Q: What are the starting sequences?
The target, a bacterial bifunctional hydroxymethylpyrimidine kinase/phosphomethylpyrimidine kinase: MKKALTIAGSDTSGGAGIQADLKTMEELGVYGMTALTVIVAQDPHNAWNHEVFPIDTTLIEKQIDTVLAGIGVDAVQTGMLPTPEIIE
The starting design, a 91-residue minibinder: GRTYRVRLADGRELTLRLPPGVVLIVPSIPRRIGPGRYRAIILLFFADQPDPDRVDVIRVVEERRAGSPELRKVEEIRRENLTIDEALALN

A model of the two together, with the target as the first chain:
């Protein structure tokens, strides 16, 4: 079974973010894993405004390390902005 | 393996150190197609060599709606043995 890491935000509503990514990976027969970059919550008491709570970059890196160094992956997808810079 | 510098949507940067044979792909960001509705791409590249010049690809386009339990798959493409350039053209 192929393993994939999605590096993206958590969407509390379940219809986007790593939540939707995991659901799709499960349907594809891919073992999905996550590294959360932000938590997004919508406030039903304030016009459903969404709030973004960034996760500290050290904690993001720890999640990635668990997956990459501990479990292993076959593919990595990120919802980050394009244009990654190769530095090695 | 390769090391990447990537930028989060809020401007923060990460350094990703990927194992050999793993290629980083940044899919096109989800596009809004209506109130609370988005079209998103899942794009996965699989390789079996430490410095791959070819990959197998799974690409899914789906419509997502916040708060909905159902994801509507619009398109699923599986391709084998594409060059990296061919695979990136699917993005």
């Amino acid at each position: 079974m192929k393993k994939a890491l999605t590096i993206a935000g958590s969407d509390t509503s379940g219809g986007a973010g790593i939540q939707a990514d995991l659901k799709t990976m499960e349907e594809l027969g891919v073992y999905g894993m996550t590294a959360l970059t932000v938590i997004v919550a919508q406030d039903p008491h304030n016009a459903w405004n969404h709030e973004v709570f960034p996760i500290d970059t050290t904690l993001i890196e720890k999640q990635i390390d668990t997956v990459l160094a501990g479990i292993g992956v076959d593919a990595v997808q990120t919802g980050m902005l394009p244009t990654p810079e190769i530095i090695e | 393996g390769r090391t990447y510098r990537v930028r989060l949507a809020d401007g923060r940067e990460l350094t990703l150190r990927l194992p050999p044979g793993v290629v980083l792909i940044v899919p096109s960001i989800p596009r809004r197609i209506g109130p609370g509705r988005y079209r998103a791409i899942i794009l996965l590249f699989f390789a079996d060599q430490p410095d791959p010049d070819r990959v197998d690809v799974i690409r899914v386009v789906e419509e997502r709606r916040a708060g909905s339990p159902e994801l509507r798959k619009v398109e699923e493409i599986r391709r084998e043995n594409l060059t990296i350039d061919e695979a990136l053209a699917l993005n």

A: Every structure and binding effect here is computed, and none is measured. The binder's first strand pairs with the target strand at E85 and I87. Binder L14 and L16 lie against the target helix carrying I60 and I64, and the loop through binder L24 and P27 runs along target V76 and Q77. Further on, binder L44 and F46 cover target A75, while the fourth strand crosses the target helix bearing T24 and L28.

Q: Does the binder's I25V variant lose affinity for the target?

A: No, it is predicted to gain affinity. The loop isoleucine only grazes the target strand, whereas valine rests against target Q77 and forms backbone hydrogen bonds with V76 and T78. The shorter side chain probably lets the two backbones come close enough to pair. This variant becomes the incumbent, the best design so far, on which subsequent mutations are made and judged.

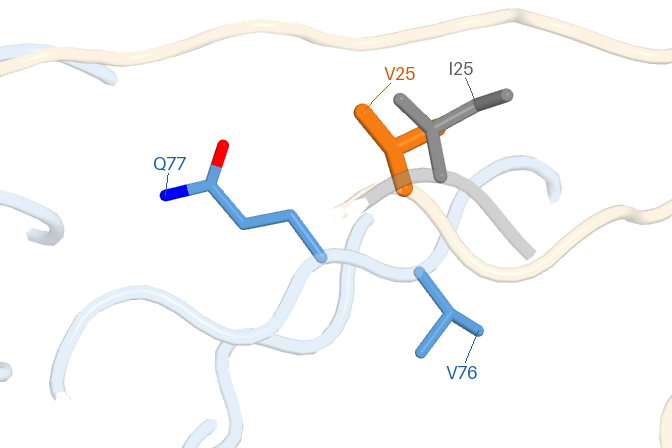
I25V beside target V76 and Q77, with the old side chain in gray, the new one in orange and target residues in blue. Here and below, any dashes link polar atoms that lie close in one sampled model; only those that persist from model to model count as bonds in the text.

Q: Explain what L8D+R12F does to binding.

A: It leaves predicted binding about the same. Aspartate on the first strand gives up most of leucine's contact with target L81. On the second strand, phenylalanine trades arginine's hydrogen bond to the target I55 backbone for packing against T57 and I60. Gains and losses may cancel, and the incumbent stays.

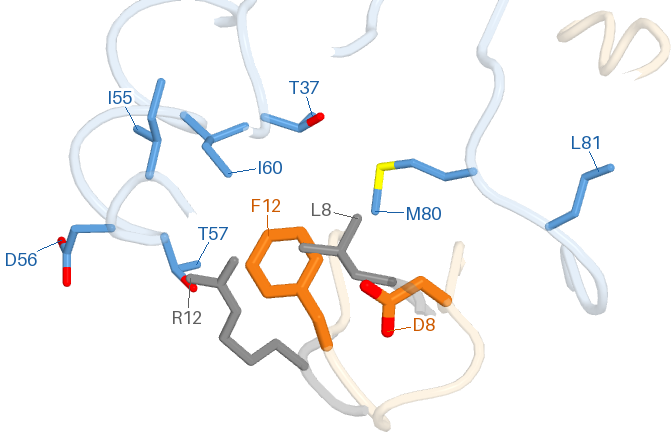
L8D and R12F with target T37, I55, T57, I60 and L81.

Q: What's the verdict on L24P?

A: Neutral, with predicted binding essentially unchanged. This loop position moves from touching target V76 to touching P84, exchanging one nonpolar partner for another. Elsewhere, binder R31 gains a salt bridge to target D21 and binder G67 loses its backbone bond to target S13. The proline is not kept.

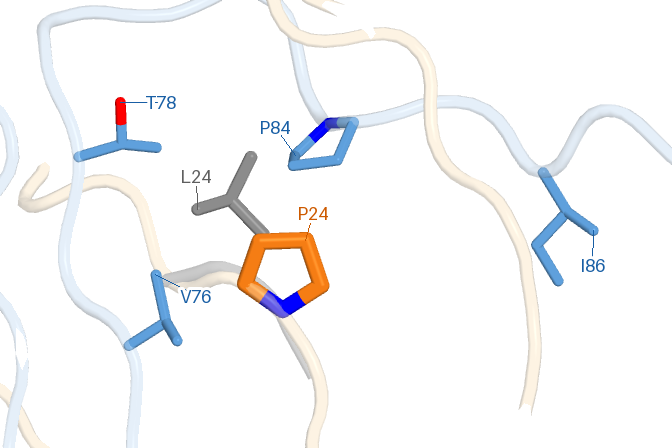
L24P among target V76, T78, P84 and I86.

Q: Would V22T+V26A+I29E+I42A strengthen how the binder grips the target?

A: Yes, the modelled grip is stronger. In the loop, T22 keeps valine's contact with target V76 but not A75, A26 largely withdraws from target T78 and P84, and position 29 has no steady partner before or after. On the third strand, A42 gives up most of isoleucine's packing on target D21, T24 and M25.

Since these contacts mostly shrink, they don't readily explain the gain. Less bulk may help the binder settle, and binder Y38 does acquire a hydrogen bond to target W48. No single mutation can take the credit, and all four enter the incumbent.

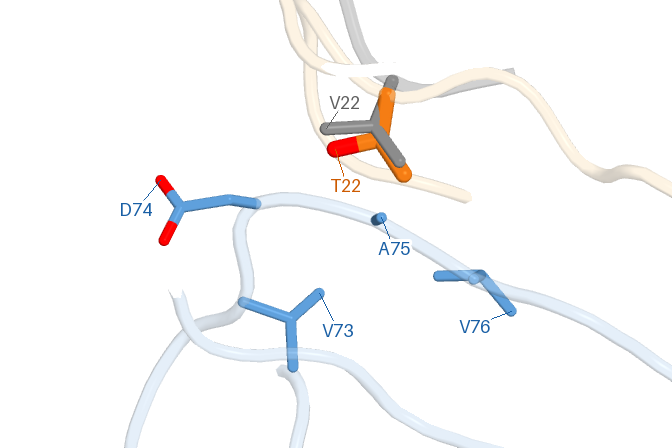
V22T beside target V73, D74, A75 and V76.

Q: Does P27N cost affinity?

A: Yes, a great deal of predicted affinity is lost. The loop proline sits against target Q77. Asparagine hydrogen-bonds to that residue and pairs its backbone with target T78, which looks attractive. However, proline's ring restricts the backbone, and holding this loop in shape may be worth more than the new bonds. P27 stays.

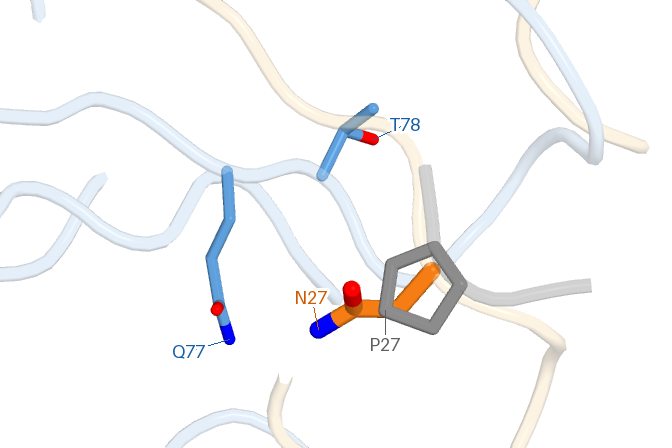
P27N with target Q77 and T78.

Q: How does E13R affect binding?

A: Computed binding hardly moves. Neither glutamate nor arginine makes lasting contact with the target from this second-strand position, which is probably why reversing the charge matters so little. The incumbent is unchanged.

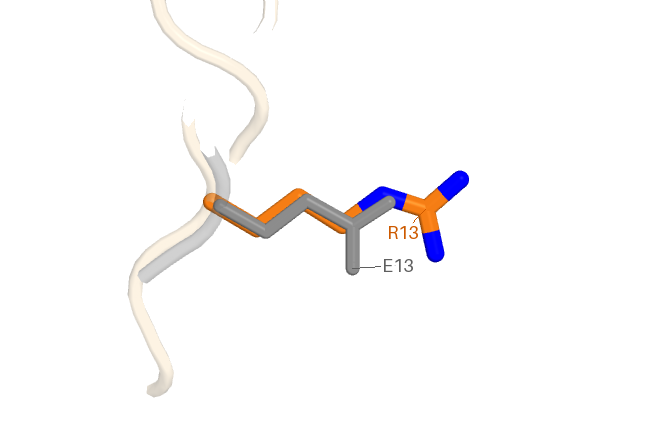
E13R, with no target residue near enough to be drawn.

Q: And the verdict on I41L+E62D?

A: Unfavourable, with weaker predicted binding. Position 41 on the third strand keeps its backbone hydrogen bond to target Q77. On the fourth strand, glutamate hydrogen-bonds to target T24, despite lying near the like charge of E27, and the shorter aspartate loses that bond. Binder R64 also loses its salt bridge to target E27. These losses may contribute, but the leucine's effect cannot be separated out. Neither mutation is kept.

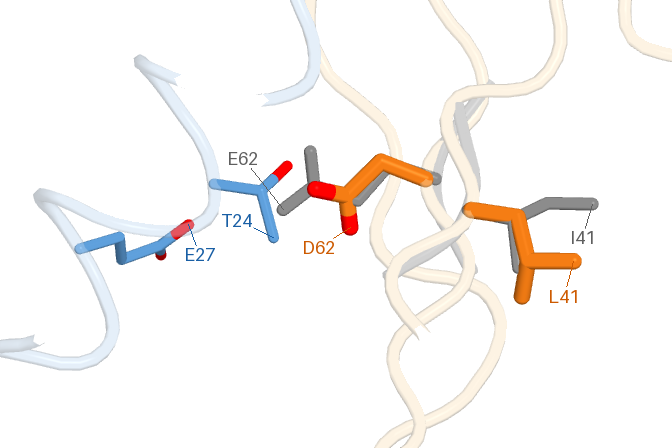
I41L and E62D, shown with target T24 and E27.

Q: Would R7E+D10Y+R31K+F45D tighten the grip?

A: No, the predicted grip is far weaker, and no reliable bound arrangement emerges. In the incumbent, binder R7 leans on target P82, while D10, R31 and F45 only skim the target. Burying the new aspartate at third-strand position 45 could be costly, but without a trustworthy structure that is a guess. The variant is dropped.

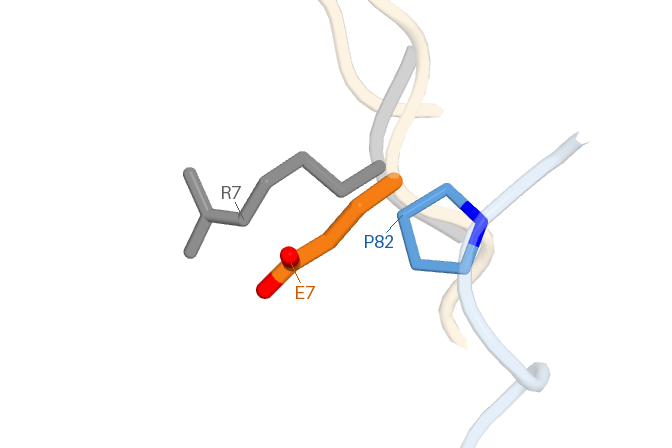
R7E next to target P82.

Q: Does L14F+V25A lose affinity?

A: No, the prediction is a gain. Leucine on the second strand touches target T57, while phenylalanine spreads along that helix to I60, E61 and I64 as well. Neighbouring binder T15 gains a backbone hydrogen bond to target E61. In the loop, alanine preserves the backbone pairing with target V76 and T78 and nestles against Q77. A broad ring plausibly suits the helix surface and a small residue the close strand pairing, though their contributions aren't separated. Both join the incumbent.

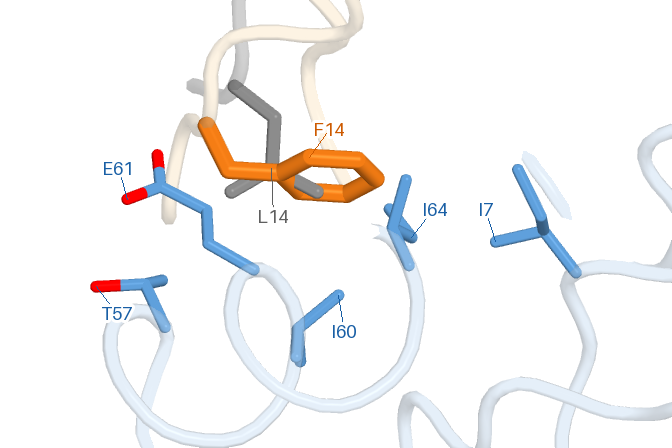
L14F against target I7, T57, I60, E61 and I64.

Q: Explain the effect of L16F+P27I+R65I+A66D.

A: It severely impairs predicted binding, leaving no dependable model of the complex. Beforehand, binder L16 fits against target I7 and I64, P27 against Q77 and A66 against W48, while R65 just brushes G15. Losing the proline is a reasonable suspect, given P27N, though crowding at 16 or charge at 66 could also hurt. None is carried forward.

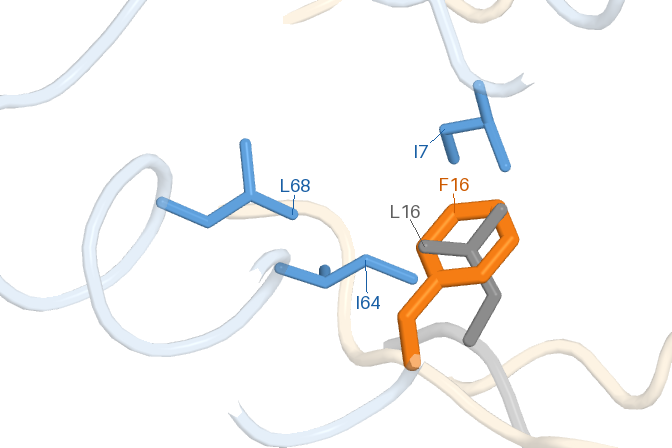
L16F with target I7, I64 and L68.

Q: What's the verdict on Y4F+P27S+I41P+F45L?

A: Strongly unfavourable for predicted binding. Binder F4 retains tyrosine's contact with target I86 and adds P84, and position 45 remains marginal. S27 exchanges packing on target Q77 for a backbone bond to T78, much as asparagine gains one. P41 loses the backbone hydrogen bond to target Q77, and proline has no amide hydrogen to donate. Removing one proline and introducing another may both distort the fit. The incumbent stands.

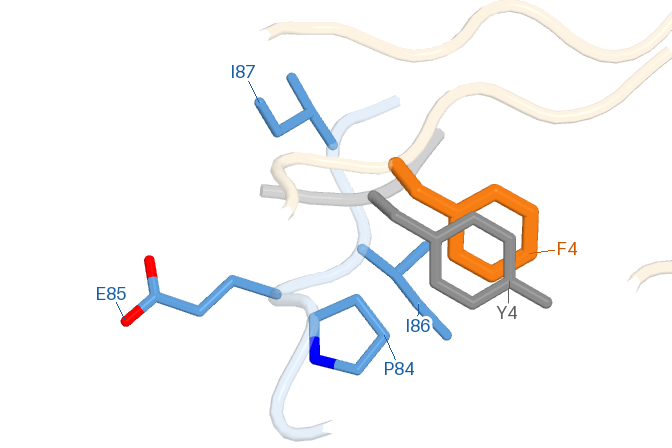
Y4F along target P84, E85, I86 and I87.

Q: Would R7I strengthen the grip?

A: No, expected binding stays roughly where it is. Arginine at this first-strand position only grazes target P82 and E85, and isoleucine is similarly distant from L81 and P82. The site seems too peripheral to reward a hydrophobic side chain, so R7 remains.

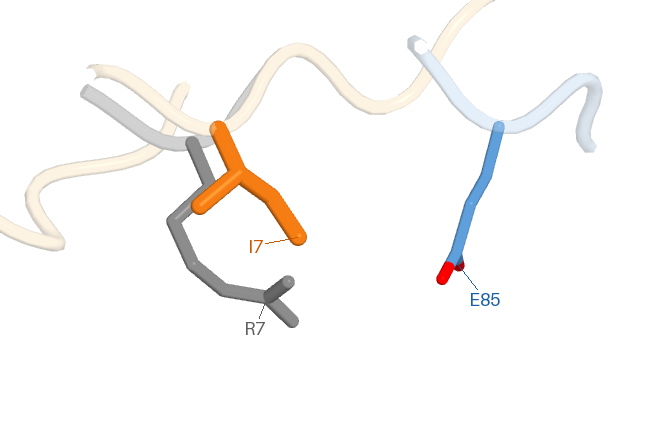
R7I near target E85.

Q: Is affinity lost with L24R+A26D+R32V+L44A?

A: Yes, predicted affinity falls sharply, and the binder shifts on the target. R24 replaces leucine's packing on target V76 and P84 with a hydrogen bond to T78. A44 lets go of most of leucine's contact with target V30 and A75, V32 loses arginine's contact with target H50, and D26 makes little contact. Adding charge to the loop while stripping nonpolar packing probably unseats the binder. The variant is discarded.

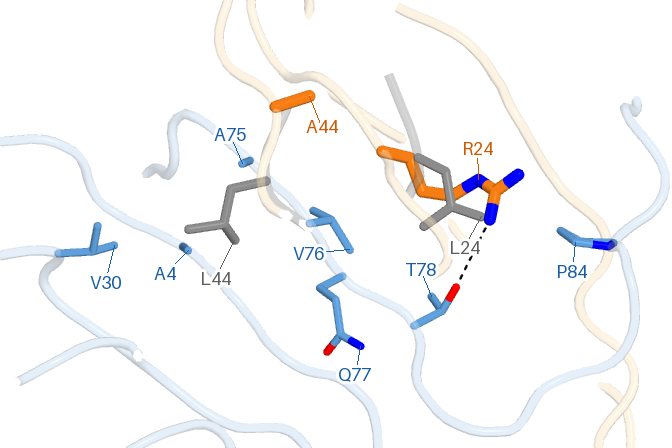
L24R and L44A with target V30, A75, V76, T78 and P84.

Q: What does T3S+A26G+F46R+R64K do to binding?

A: It greatly impairs modelled binding and displaces the binder. S3 keeps the backbone pairing with target I87, and G26, like alanine, scarcely reaches target T78. R46 loses phenylalanine's packing on target K2, D74 and A75. K64 keeps the positive charge but loses arginine's hydrogen bond to target T24 and salt bridge to E27. Those two positions show the clearest damage, although glycine may also loosen the loop. Nothing is kept.

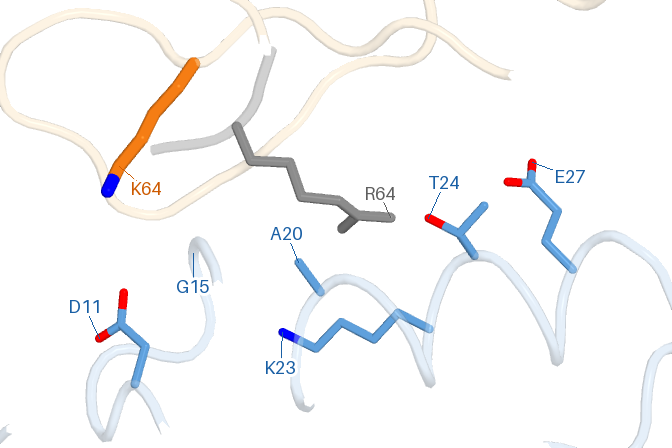
R64K with target D11, G15, K23, T24 and E27.

Q: What's the verdict on R5K+R12W+L16W+A25L?

A: Very unfavourable, as predicted binding drops and no credible placement remains. In the incumbent, binder R5 pairs with target E85, R12 hydrogen-bonds to the backbone of target T37 and I55, L16 meets target I7 and I64, and A25 lies tight against the target strand. Three of the replacements add bulk, so overcrowding is plausible, though the culprit is unknown. The incumbent holds.

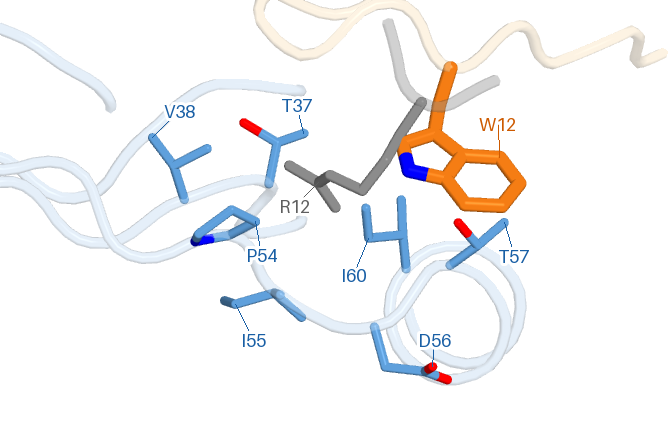
R12W with target T37, P54, I55, T57 and I60.

Q: Would A47R give a firmer grip?

A: No, the computed grip is much the same. The loop alanine lies just within reach of target D74, so a salt bridge might seem possible, but arginine forms no persistent contact. A nearby opposite charge apparently isn't enough, and A47 stays.

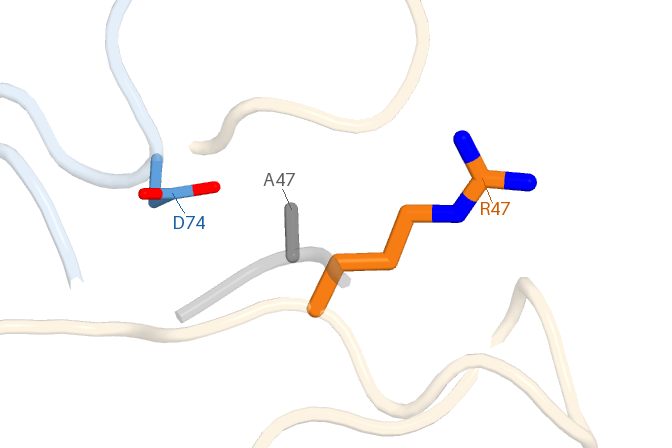
A47R near target D74.

Q: Does R5I+R31K+A47Q+E62D give up affinity?

A: No, predicted affinity is about preserved. I5 loses arginine's backbone pairing with target E85 and most of its packing on I87, K31 loses contact with target M80, and Q47 finds no partner. D62 again drops the hydrogen bond to target T24, and binder R64 loses its bridge to target E27. Binder F14 gains contact with target I7, but the contacts don't fully explain the tolerance. It does caution against blaming E62D alone for the I41L+E62D result. The incumbent is retained.

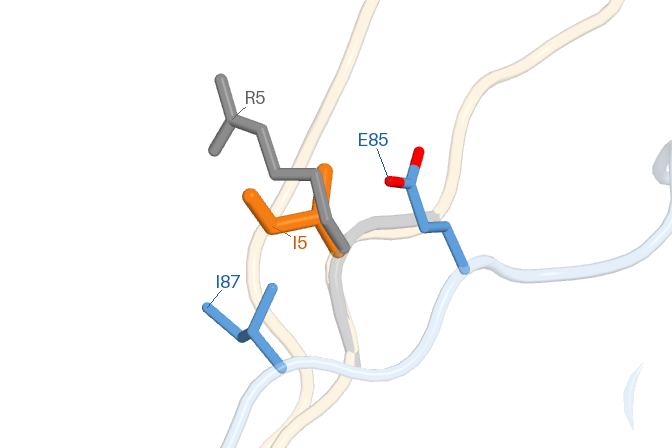
R5I beside target E85 and I87.

Q: Explain what L8M+R12I+L24F+L44D does to binding.

A: It impairs predicted binding heavily, and the complex can no longer be modelled with confidence. The incumbent's L8 touches target T37 and L81, R12 bonds to the target backbone, L24 covers target V76 and P84, and L44 covers target V30 and A75. Aspartate on that last nonpolar patch is a likely liability, though it isn't tested alone. These mutations are dropped.

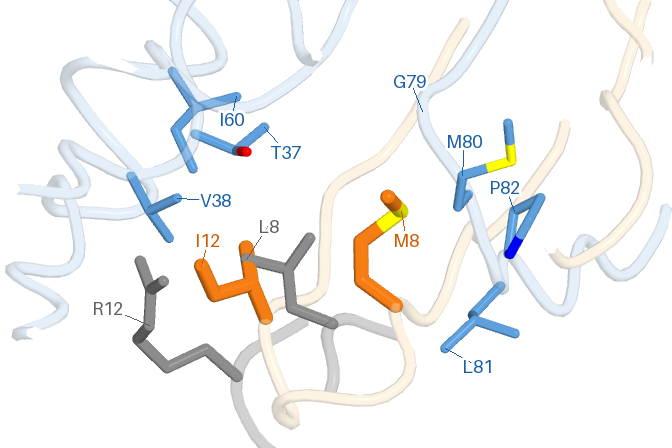
L8M and R12I with target T37, V38, I60, M80 and L81.

Q: Which design is best overall?

A: The incumbent established by L14F+V25A. Relative to the start it carries L14F+V22T+I25A+V26A+I29E+I42A, and it is predicted to bind far better, with a confidently modelled interface.
Its sequence is: GRTYRVRLADGREFTLRLPPGTVLAAPSEPRRIGPGRYRAIALLFFADQPDPDRVDVIRVVEERRAGSPELRKVEEIRRENLTIDEALALN

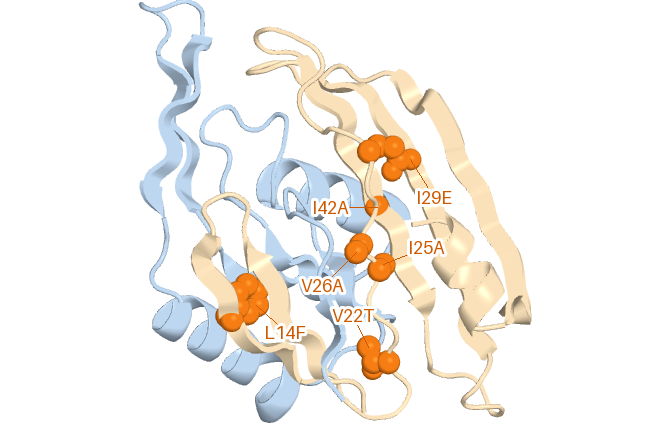
The whole final complex, with the target in pale blue, the binder in pale orange and side chains that differ from the start as orange spheres.

Q: What does this target want from a binder?

A: The predictions favour close backbone pairing with its strands. Binder T3 and R5 pair with target I87 and E85, while binder A25, I41 and L43 bond along target V76 to T78. Position 25 does well with valine or alanine, and proline appears important at 27, since every variant replacing it fares much worse.

Around that pairing, they favour fitted nonpolar side chains: phenylalanine at binder 14 and leucine at 16 against the target's I64 helix, leucine or proline at 24 near target P84, and L44 and F46 over target A75. Binder R64 supplies polar contacts to target T24 and E27, though its salt bridge is not indispensable. Changes at binder 7, 13 and 47 offer little.

The predictions argue against replacing P27, even for extra hydrogen bonds. More tentatively, because the evidence comes from combined mutations, they discourage bulky aromatics at 16, proline at 41, a small or charged residue at 44, and charge at 46.